The target was an ATP synthase F1 complex delta/epsilon subunit N-terminal domain-containing protein from Chloroflexota.

Target sequence: MATEPIHLVVLTPSEVLLASSQVKQVHAHLADGGSIGILPRHAPLIAETVAAPLTYVDEQGRHTLELEPGILHIDRSGVTVLTSGRSHPAQAAQSPVEQADS

Starting nanobody, numbered sequentially rather than by an antibody scheme: QVQLQESGGGLVQPGGSLRLSCAASGFTGDDSTMSWVRQAPGEGREWVSDISGDGGFTFYADSVKGRFTIARDNVKNTLYLLMDSLKSDDTAVYYCARLTRRITGDELTAKLHWGQGTQVTVSS

The two are predicted to dock like this:
Amino acid sequence: MATEPIHLVVLTPSEVLLASSQVKQVHAHLADGGSIGILPRHAPLIAETVAAPLTYVDEQGRHTLELEPGILHIDRSGVTVLTSGRSHPAQAAQSPVEQADS
Amino acid sequence: QVQLQESGGGLVQPGGSLRLSCAASGFTGDDSTMSWVRQAPGEGREWVSDISGDGGFTFYADSVKGRFTIARDNVKNTLYLLMDSLKSDDTAVYYCARLTRRITGDELTAKLHWGQGTQVTVSS
Repeated sequence: MATEPIHLVVLTPSEVLLASSQVKQVHAHLADGGSIGILPRHAPLIAETVAAPLTYVDEQGRHTLELEPGILHIDRSGVTVLTSGRSHPAQAAQSPVEQADS
Repeated sequence: QVQLQESGGGLVQPGGSLRLSCAASGFTGDDSTMSWVRQAPGEGREWVSDISGDGGFTFYADSVKGRFTIARDNVKNTLYLLMDSLKSDDTAVYYCARLTRRITGDELTAKLHWGQGTQVTVSS
């Protein structure tokens, strides 16, 4: 009984920022002030996100993308995040220095 | 060949309405998400609205909520954007977009397909 991975895609209106078929979980911050943890087989959902980190976990560990506000969509094909872009792109590239989230 | 073609743009006065269409060809009538994206003069592209493959879920940018309506007709393979209460800030080229995904082994490849765009101009 293996964990079924999430197929995660992160887009801007001009490019694909991330595409991964090996994601175990995704965490996002929503416009309603809450946050969402997404595991495989999550129910369908569309929600607005805020300017905040998008965190995902794969076999290599925990990764973070700093994103502008956008749209999170969960359906049968996976998790899709549509954003206007990355916040502070140079800072977002330093995911290996992230410690385990408290 | 996969193609998306927008139509229905034009010149309209503030407060006016337009209906944009996007005809998709070369696709099967699948359940992929489709979107409207716009690009104002001198600006980057901006997400406007999103609709799920079965049409059951829709989403709108705050700047257009209550004024724009997205719809799709999977029989005609056509995406629509109904725009009401148009403002000068809505002036842009409007593009239809469709995401395709392909998994080969453990790798996911994702590609956005774009139409050529249709110009909407709201004169003040």

All structures, and all verdicts on whether a change strengthened, weakened or maintained binding, came from computation rather than measurement.

The first variant carried D106T in the binder's CDR3. D106 formed a hydrogen bond to target S21 through its backbone and rested against target Q22. Predicted binding was essentially unchanged. Threonine kept both contacts, although binder R101 lost touch with target G78 and gave up its hydrogen bond to the backbone of target V79. A main-chain bond needs no particular side chain, which probably explained the tolerance. The starting design remained the template, the design on which the next change was made.

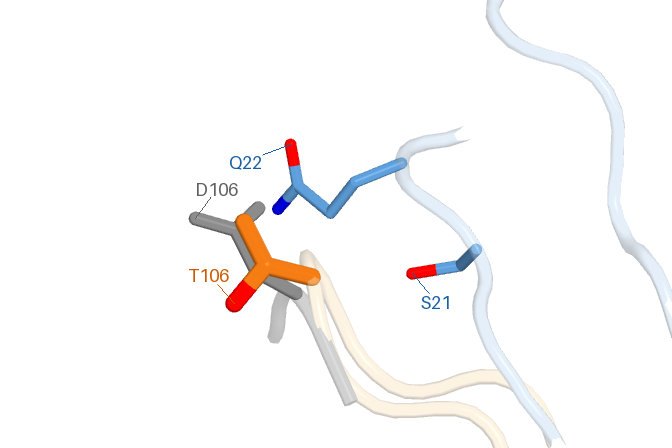
D106T is shown with the old side chain in gray, the new one in orange, and target S21 and Q22 in blue. Dashes in these pictures mark polar contacts in a single prediction; the text follows the consensus of the predictions, so the two can differ.

Next door, E107K reversed the charge of a CDR3 residue that only grazed target S21. The result was neither a predicted gain nor a loss, and the template stayed as it was. Lysine grazed S21 in the same way, while elsewhere binder D50 came against target H73. Position 107 seemed too peripheral for its charge to matter.

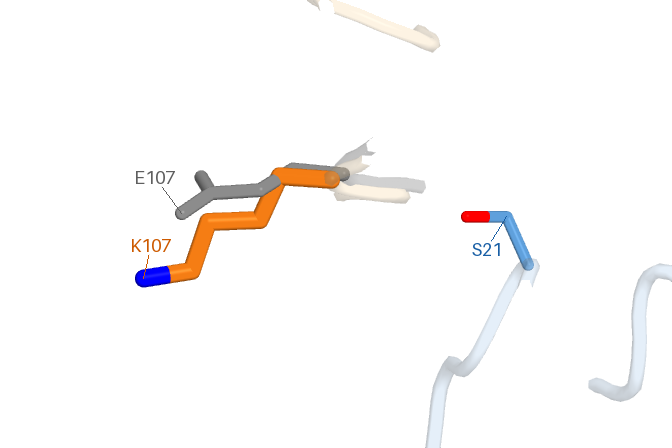
E107K is shown beside target S21.

In CDR1, D31E lengthened an acidic side chain that had no consistent contact with the target. The prediction held level, and the change was not kept. Glutamate found no steady partner either, so the extra methylene group apparently had nothing to offer.

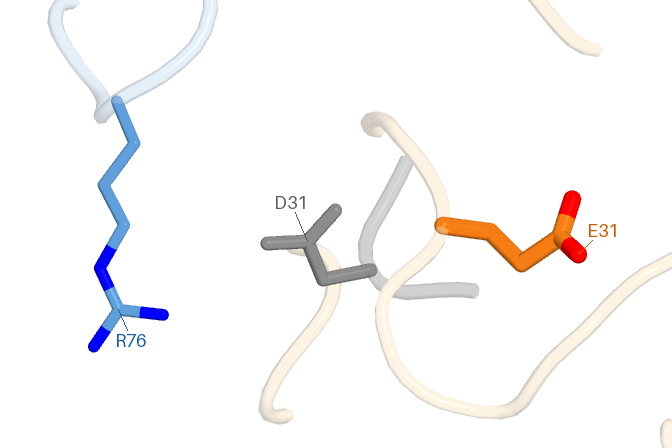
D31E is shown with target R76.

A110L put a larger hydrophobic residue in CDR3, where the alanine methyl group lay against target V9. It brought a large predicted loss and was discarded. The variant could not be placed on the target with confidence, so there were no new contacts to read. One plausible inference was that alanine fitted closely against this target strand, leaving too little room for a branched leucine.

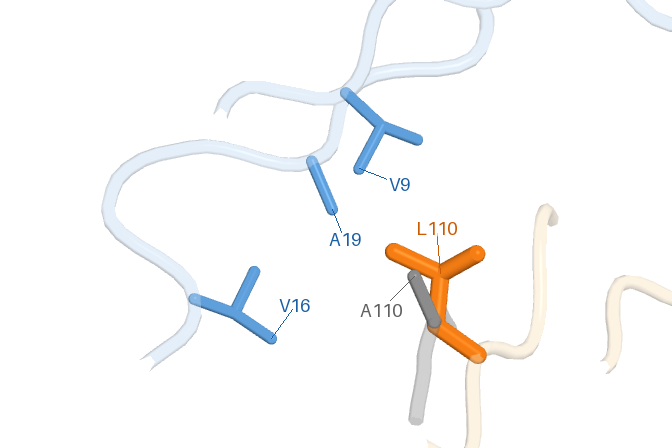
A110L is shown among target V9, V16 and A19.

D50M exchanged a CDR2 aspartate, in only faint contact with target I46 and H73, for a flexible nonpolar residue. Predicted binding stayed about the same, and the template kept its aspartate. Methionine reached target L82, a chemically suitable partner, but that contact may only have made up for whatever the aspartate had supplied.

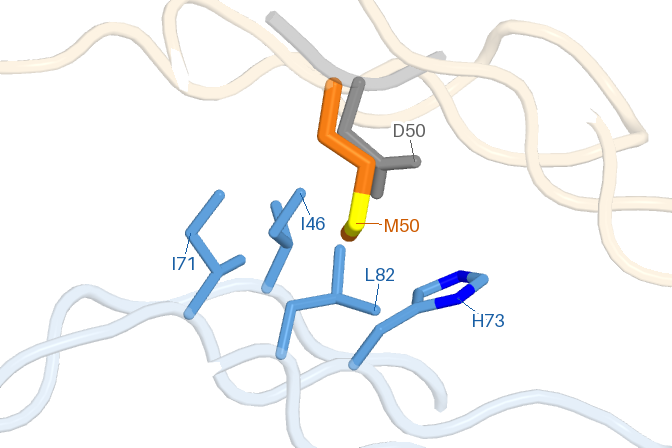
D50M is shown with target I46, I71, H73 and L82.

The CDR1 change S35L replaced a small polar residue that just brushed target L82. This variant came out level with the template and was set aside. Leucine settled against L82, but binder R101 lost its hydrogen bonds to the backbone of target S77 and V79, along with its contact with target G78. Better packing in one place may have been offset by a poorer fit in another.

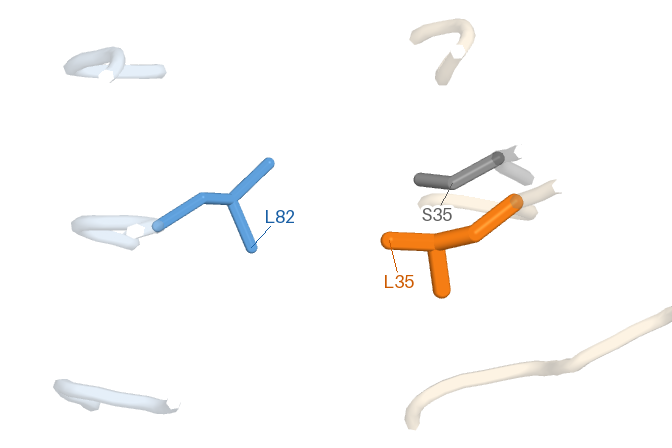
S35L is shown next to target L82.

L112M altered a CDR3 leucine that leaned on target L11. There was no appreciable predicted gain or loss, so leucine stayed. Methionine preserved the L11 contact, suggesting that either nonpolar side chain could cover this spot. Elsewhere, binder W47 picked up target I71, while the salt bridge from binder K65 to target E48 and the bond from binder R101 to the target S77 backbone disappeared.

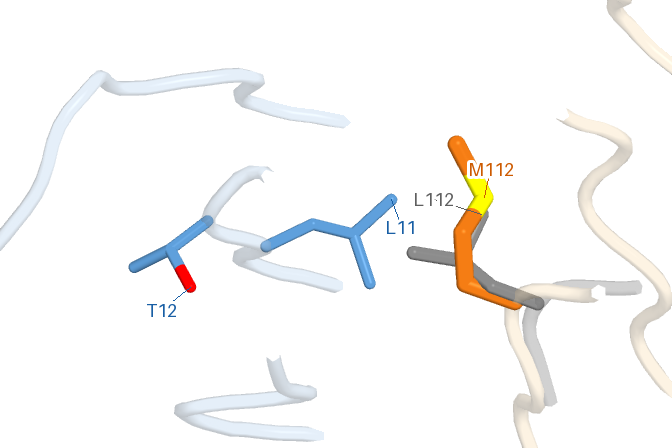
L112M is shown alongside target L11 and T12.

T33N changed a CDR1 threonine that lay against target H73 and formed hydrogen bonds to both H73 and target D75. The outcome was a predicted gain, and this variant became the template. Asparagine still lay against H73 but made neither hydrogen bond, and binder framework residue W114 gained a contact with target S14. The local contacts did not readily explain the improvement. Threonine's bonds may have been worth little, since polar groups must give up bonds to water in order to pair at an interface.

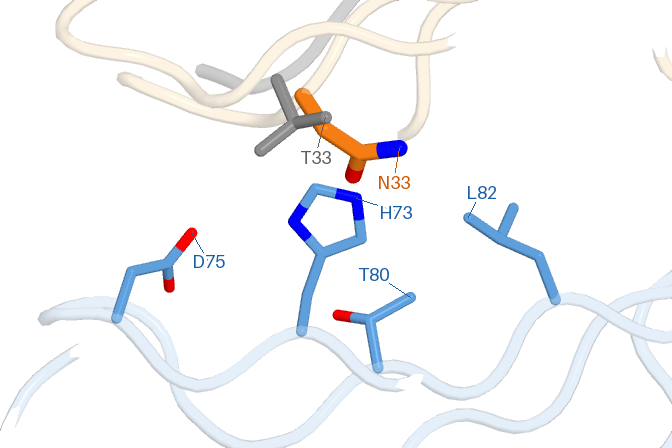
T33N is shown with target H73, D75, T80 and L82.

E107K was then tried on the template containing N33, where the glutamate still only skimmed target S21. Predicted binding was again about the same, and the change was left out. Lysine stayed in marginal contact with S21, while binder R101 lost its contact with target V9 and its bond to the target V79 backbone. The repeat supported the view that either charge was acceptable here.

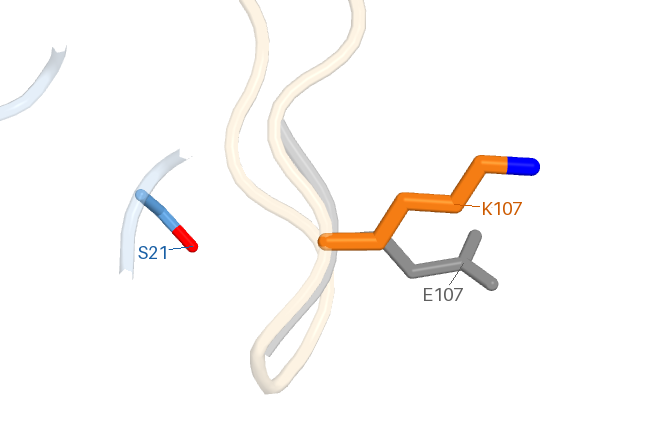
E107K is shown near target S21.

N33G removed the CDR1 side chain that rested on target H73. This gave a predicted gain, and G33 was carried forward in the new template. Glycine made only glancing contact with target H73 and D75, but binder D31 now met target R76, and binder R101 added a hydrogen bond to the backbone of target H7. Both asparagine and glycine had thus improved on threonine without its hydrogen bonds. Possibly its beta-branched shape hindered the fit, and having no side chain let the surrounding loops settle best.

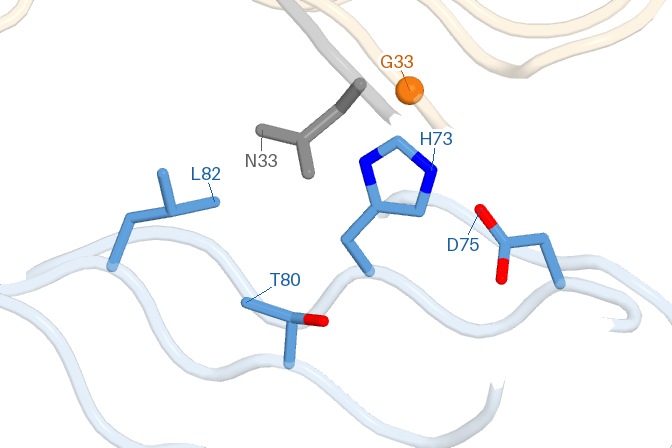
N33G is shown facing target H73, D75, T80 and L82.

I103V trimmed a carbon from a CDR3 residue that sat against target H7. The change was neutral in the prediction and was not adopted. Valine contacted target S21 instead of H7, so one modest contact seemed to have been traded for another of similar worth.

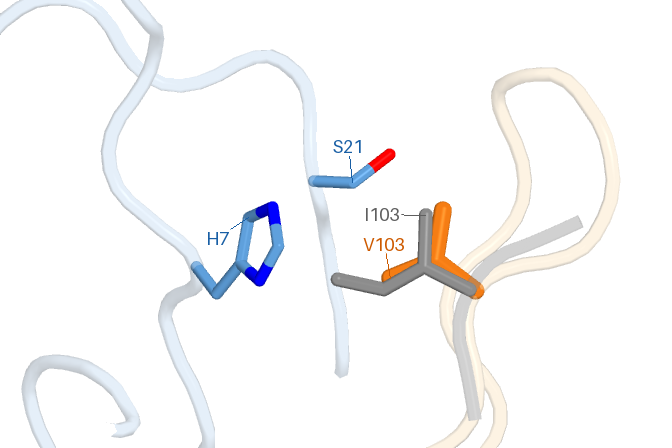
I103V is shown with target H7 and S21.

G29F introduced an aromatic ring into CDR1, at a glycine with no lasting target contact. A predicted gain followed, and F29 joined G33 in the template. Phenylalanine had no steady contact with the target either. Elsewhere, binder D50 came to rest on target I71 and L82, binder L99 reached target T80, and binder D31 left target R76. The effect was presumably indirect: replacing a flexible glycine may have restricted or reshaped CDR1, although the contacts alone could not establish that.

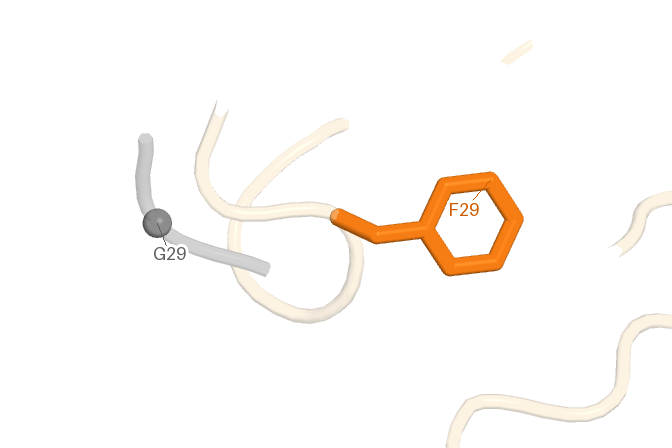
G29F is shown with the old binder laid onto the new pose and no target residue close enough to be drawn.

R101E reversed the charge of a heavily engaged CDR3 residue. The arginine formed hydrogen bonds to the target backbone at H7, S77 and V79, made further bonds to target S77 and T80, and lay along target V9, S77 and G78. The predicted loss was large, and arginine was retained. No reliable bound arrangement emerged for the variant. Arginine can donate hydrogen bonds to backbone carbonyls and hydroxyl groups, whereas the shorter, negatively charged glutamate accepts them, so it probably could not sustain this network.

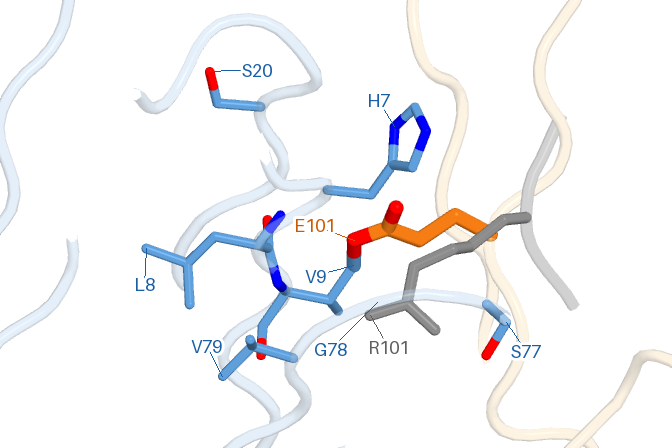
R101E is shown amid target H7, L8, V9, S20, S77, G78 and V79.

In CDR2, I51L moved the branch point of a side chain at a position only lightly in touch with target I46 and H73. The variant suffered a large predicted loss and was dropped. Leucine retained just a faint contact with H73. Binder W114 gained target S14, but binder D50 lost target I71, binder L99 lost target T80, and binder R101 lost its bond to the target H7 backbone. These scattered effects suggested that isoleucine helped support the shape of the binding face, a role in which even an isomer can be a poor substitute.

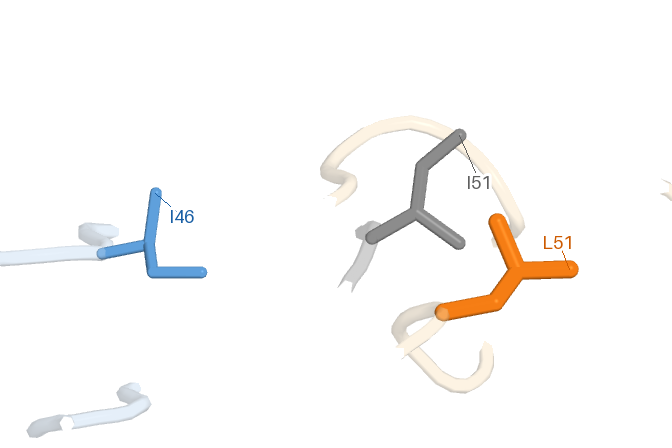
I51L is shown beside target I46.

R101N placed a short, neutral amide at the CDR3 position whose arginine bonded to target H7, S77, V79 and T80 and lay against target V9 and G78. It produced a large predicted loss, leaving the template unchanged. Asparagine kept only a hydrogen bond to S77. Taken with the glutamate variant, this implied that avoiding a negative charge was not enough, and that the site favored arginine's reach and its broad, positively charged array of donors.

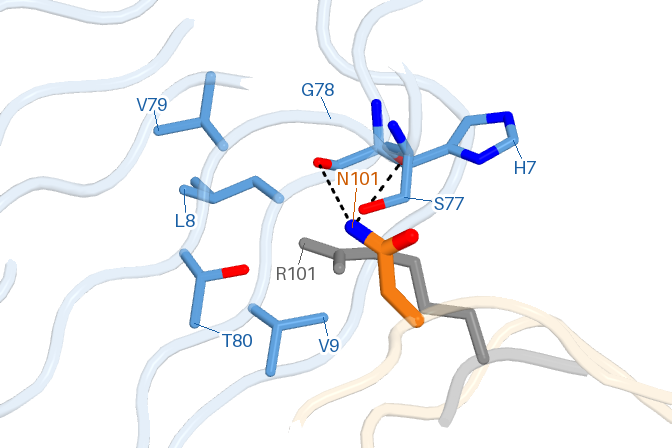
R101N is shown with target H7, L8, V9, S77, G78, V79 and T80.

D106L made a CDR3 position nonpolar where aspartate touched target Q22 and used its backbone to bond to target S21. Predicted binding hardly moved, and aspartate remained. Leucine reproduced both interactions, as threonine had earlier. With acidic, polar and hydrophobic residues all faring alike, this position seemed to contribute mainly through its backbone.

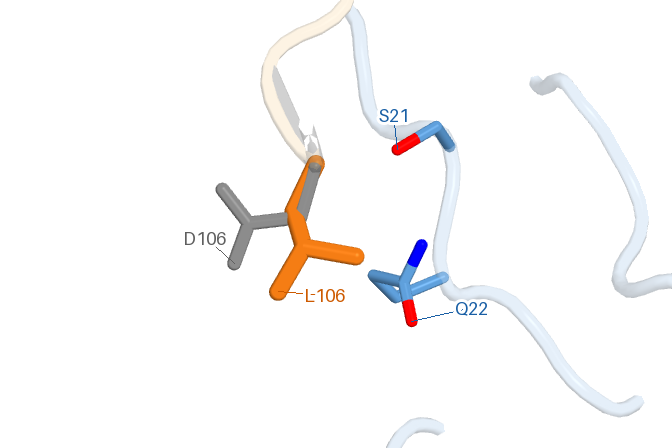
D106L is shown next to target S21 and Q22.

S52L enlarged a CDR2 serine that lay at the edge of contact with target I46 and H73. The result was a large predicted loss, and the change was rejected. Leucine did press against both residues, while binder W47 gained target I71 and binder F59 gained target I46. However, binder D50 lost its hydrogen bond to target H73 and its contacts with target I71 and L82. The added bulk probably displaced interactions worth more than those it created.

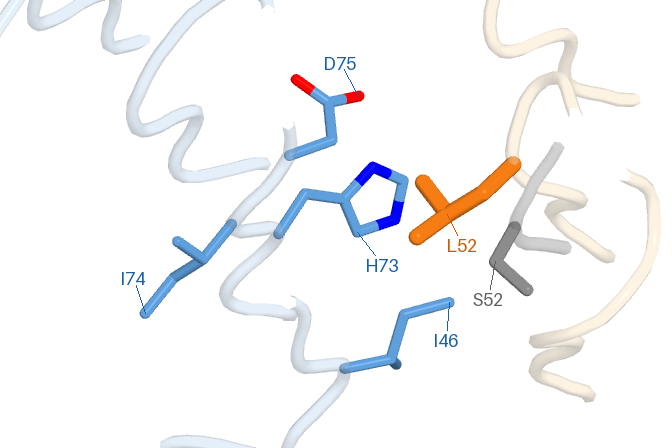
S52L is shown among target I46, H73, I74 and D75.

L108W brought a bulky indole ring to CDR3, where leucine nestled against target H7, A19, S20 and S21. A large predicted loss kept it out of the template. Tryptophan held on to H7, A19 and S21 and reached target V9, but no longer met S20. The backbone bond from binder D106 to target S21 vanished, as did the contacts of binder A110 with target V16 and binder D50 with target I71. The ring likely pushed the neighboring stretch of CDR3 out of position.

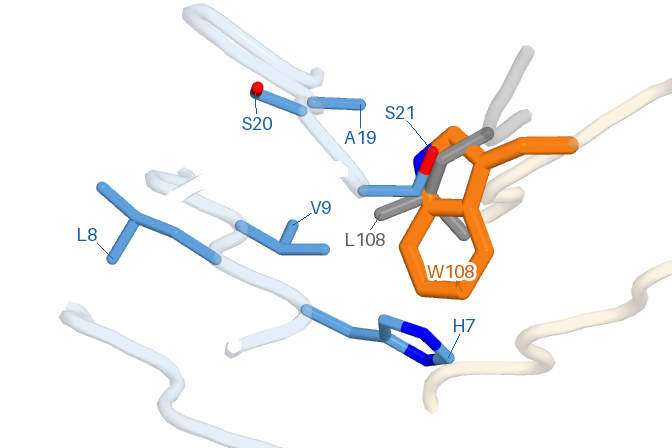
L108W is shown with target H7, L8, V9, A19, S20 and S21.

D50A cut back a CDR2 aspartate that, in this template, formed a hydrogen bond to target H73 and rested on target I71 and L82. The variant showed a large predicted loss and was not kept. Alanine had no stable target contact. In addition, binder F57 lost target L45, binder L99 lost target T80, and binder R101 lost a hydrogen bond to target S77. Because methionine had been tolerated, the cause may have been lost reach as much as lost charge, though that variant was made on the starting design, where D50 was scarcely engaged.

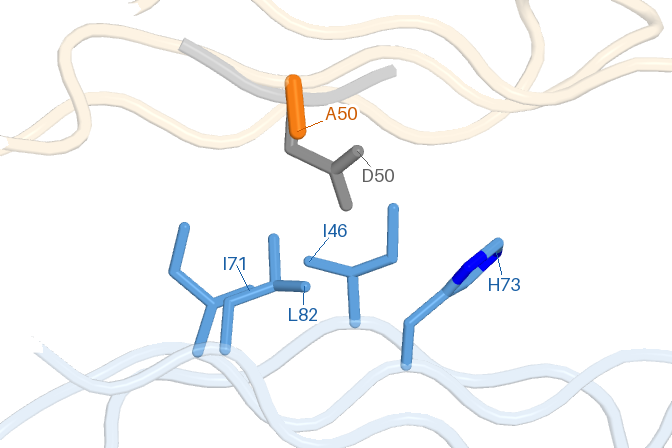
D50A is shown facing target I46, I71, H73 and L82.

The best design overall was the template carrying G29F and T33G, the latter reached by way of asparagine. Together these CDR1 changes gave a large predicted gain over the starting nanobody, and the interface was modelled with confidence.

Final sequence: QVQLQESGGGLVQPGGSLRLSCAASGFTFDDSGMSWVRQAPGEGREWVSDISGDGGFTFYADSVKGRFTIARDNVKNTLYLLMDSLKSDDTAVYYCARLTRRITGDELTAKLHWGQGTQVTVSS

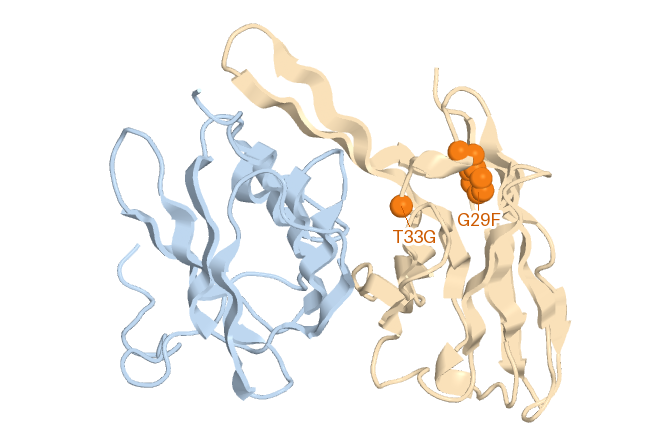
The whole final complex is shown with the target in pale blue, the binder in pale orange, and the side chains that differ from the start as orange spheres.

The predictions favored a binder that covered the target's nonpolar strand residues and supplied hydrogen bonds to the polar groups beside them. The clearest preference was for arginine at binder position 101, reaching the target backbone at H7, S77 and V79, and neither glutamate nor asparagine could stand in for it. Nearby in CDR3, the favored residues were leucine at 108, against target H7 and A19 to S21, and a small alanine at 110, against target V9 and V16. Leucine or methionine at 112 covered target L11. In CDR2, position 50 appeared to need a side chain long enough to reach the target, with aspartate meeting target I71, H73 and L82, accompanied by isoleucine at 51 and a small serine at 52. Binder F57 and F59 and framework residues R45, W47 and W114 also lined the modelled interface, but their preferences were never tested.

In CDR1, the predictions favored glycine at 33 and phenylalanine at 29, both apparently acting indirectly. Binder positions 31, 35, 103, 106 and 107 tolerated the changes tried without any predicted gain. The changes to avoid were replacing R101, adding bulk at 52, 108 or 110, shrinking 50 to alanine, and swapping isoleucine for leucine at 51. On this surface, a new hydrophobic contact was no guarantee of better predicted binding, especially when it came at the expense of hydrogen bonds made by other residues.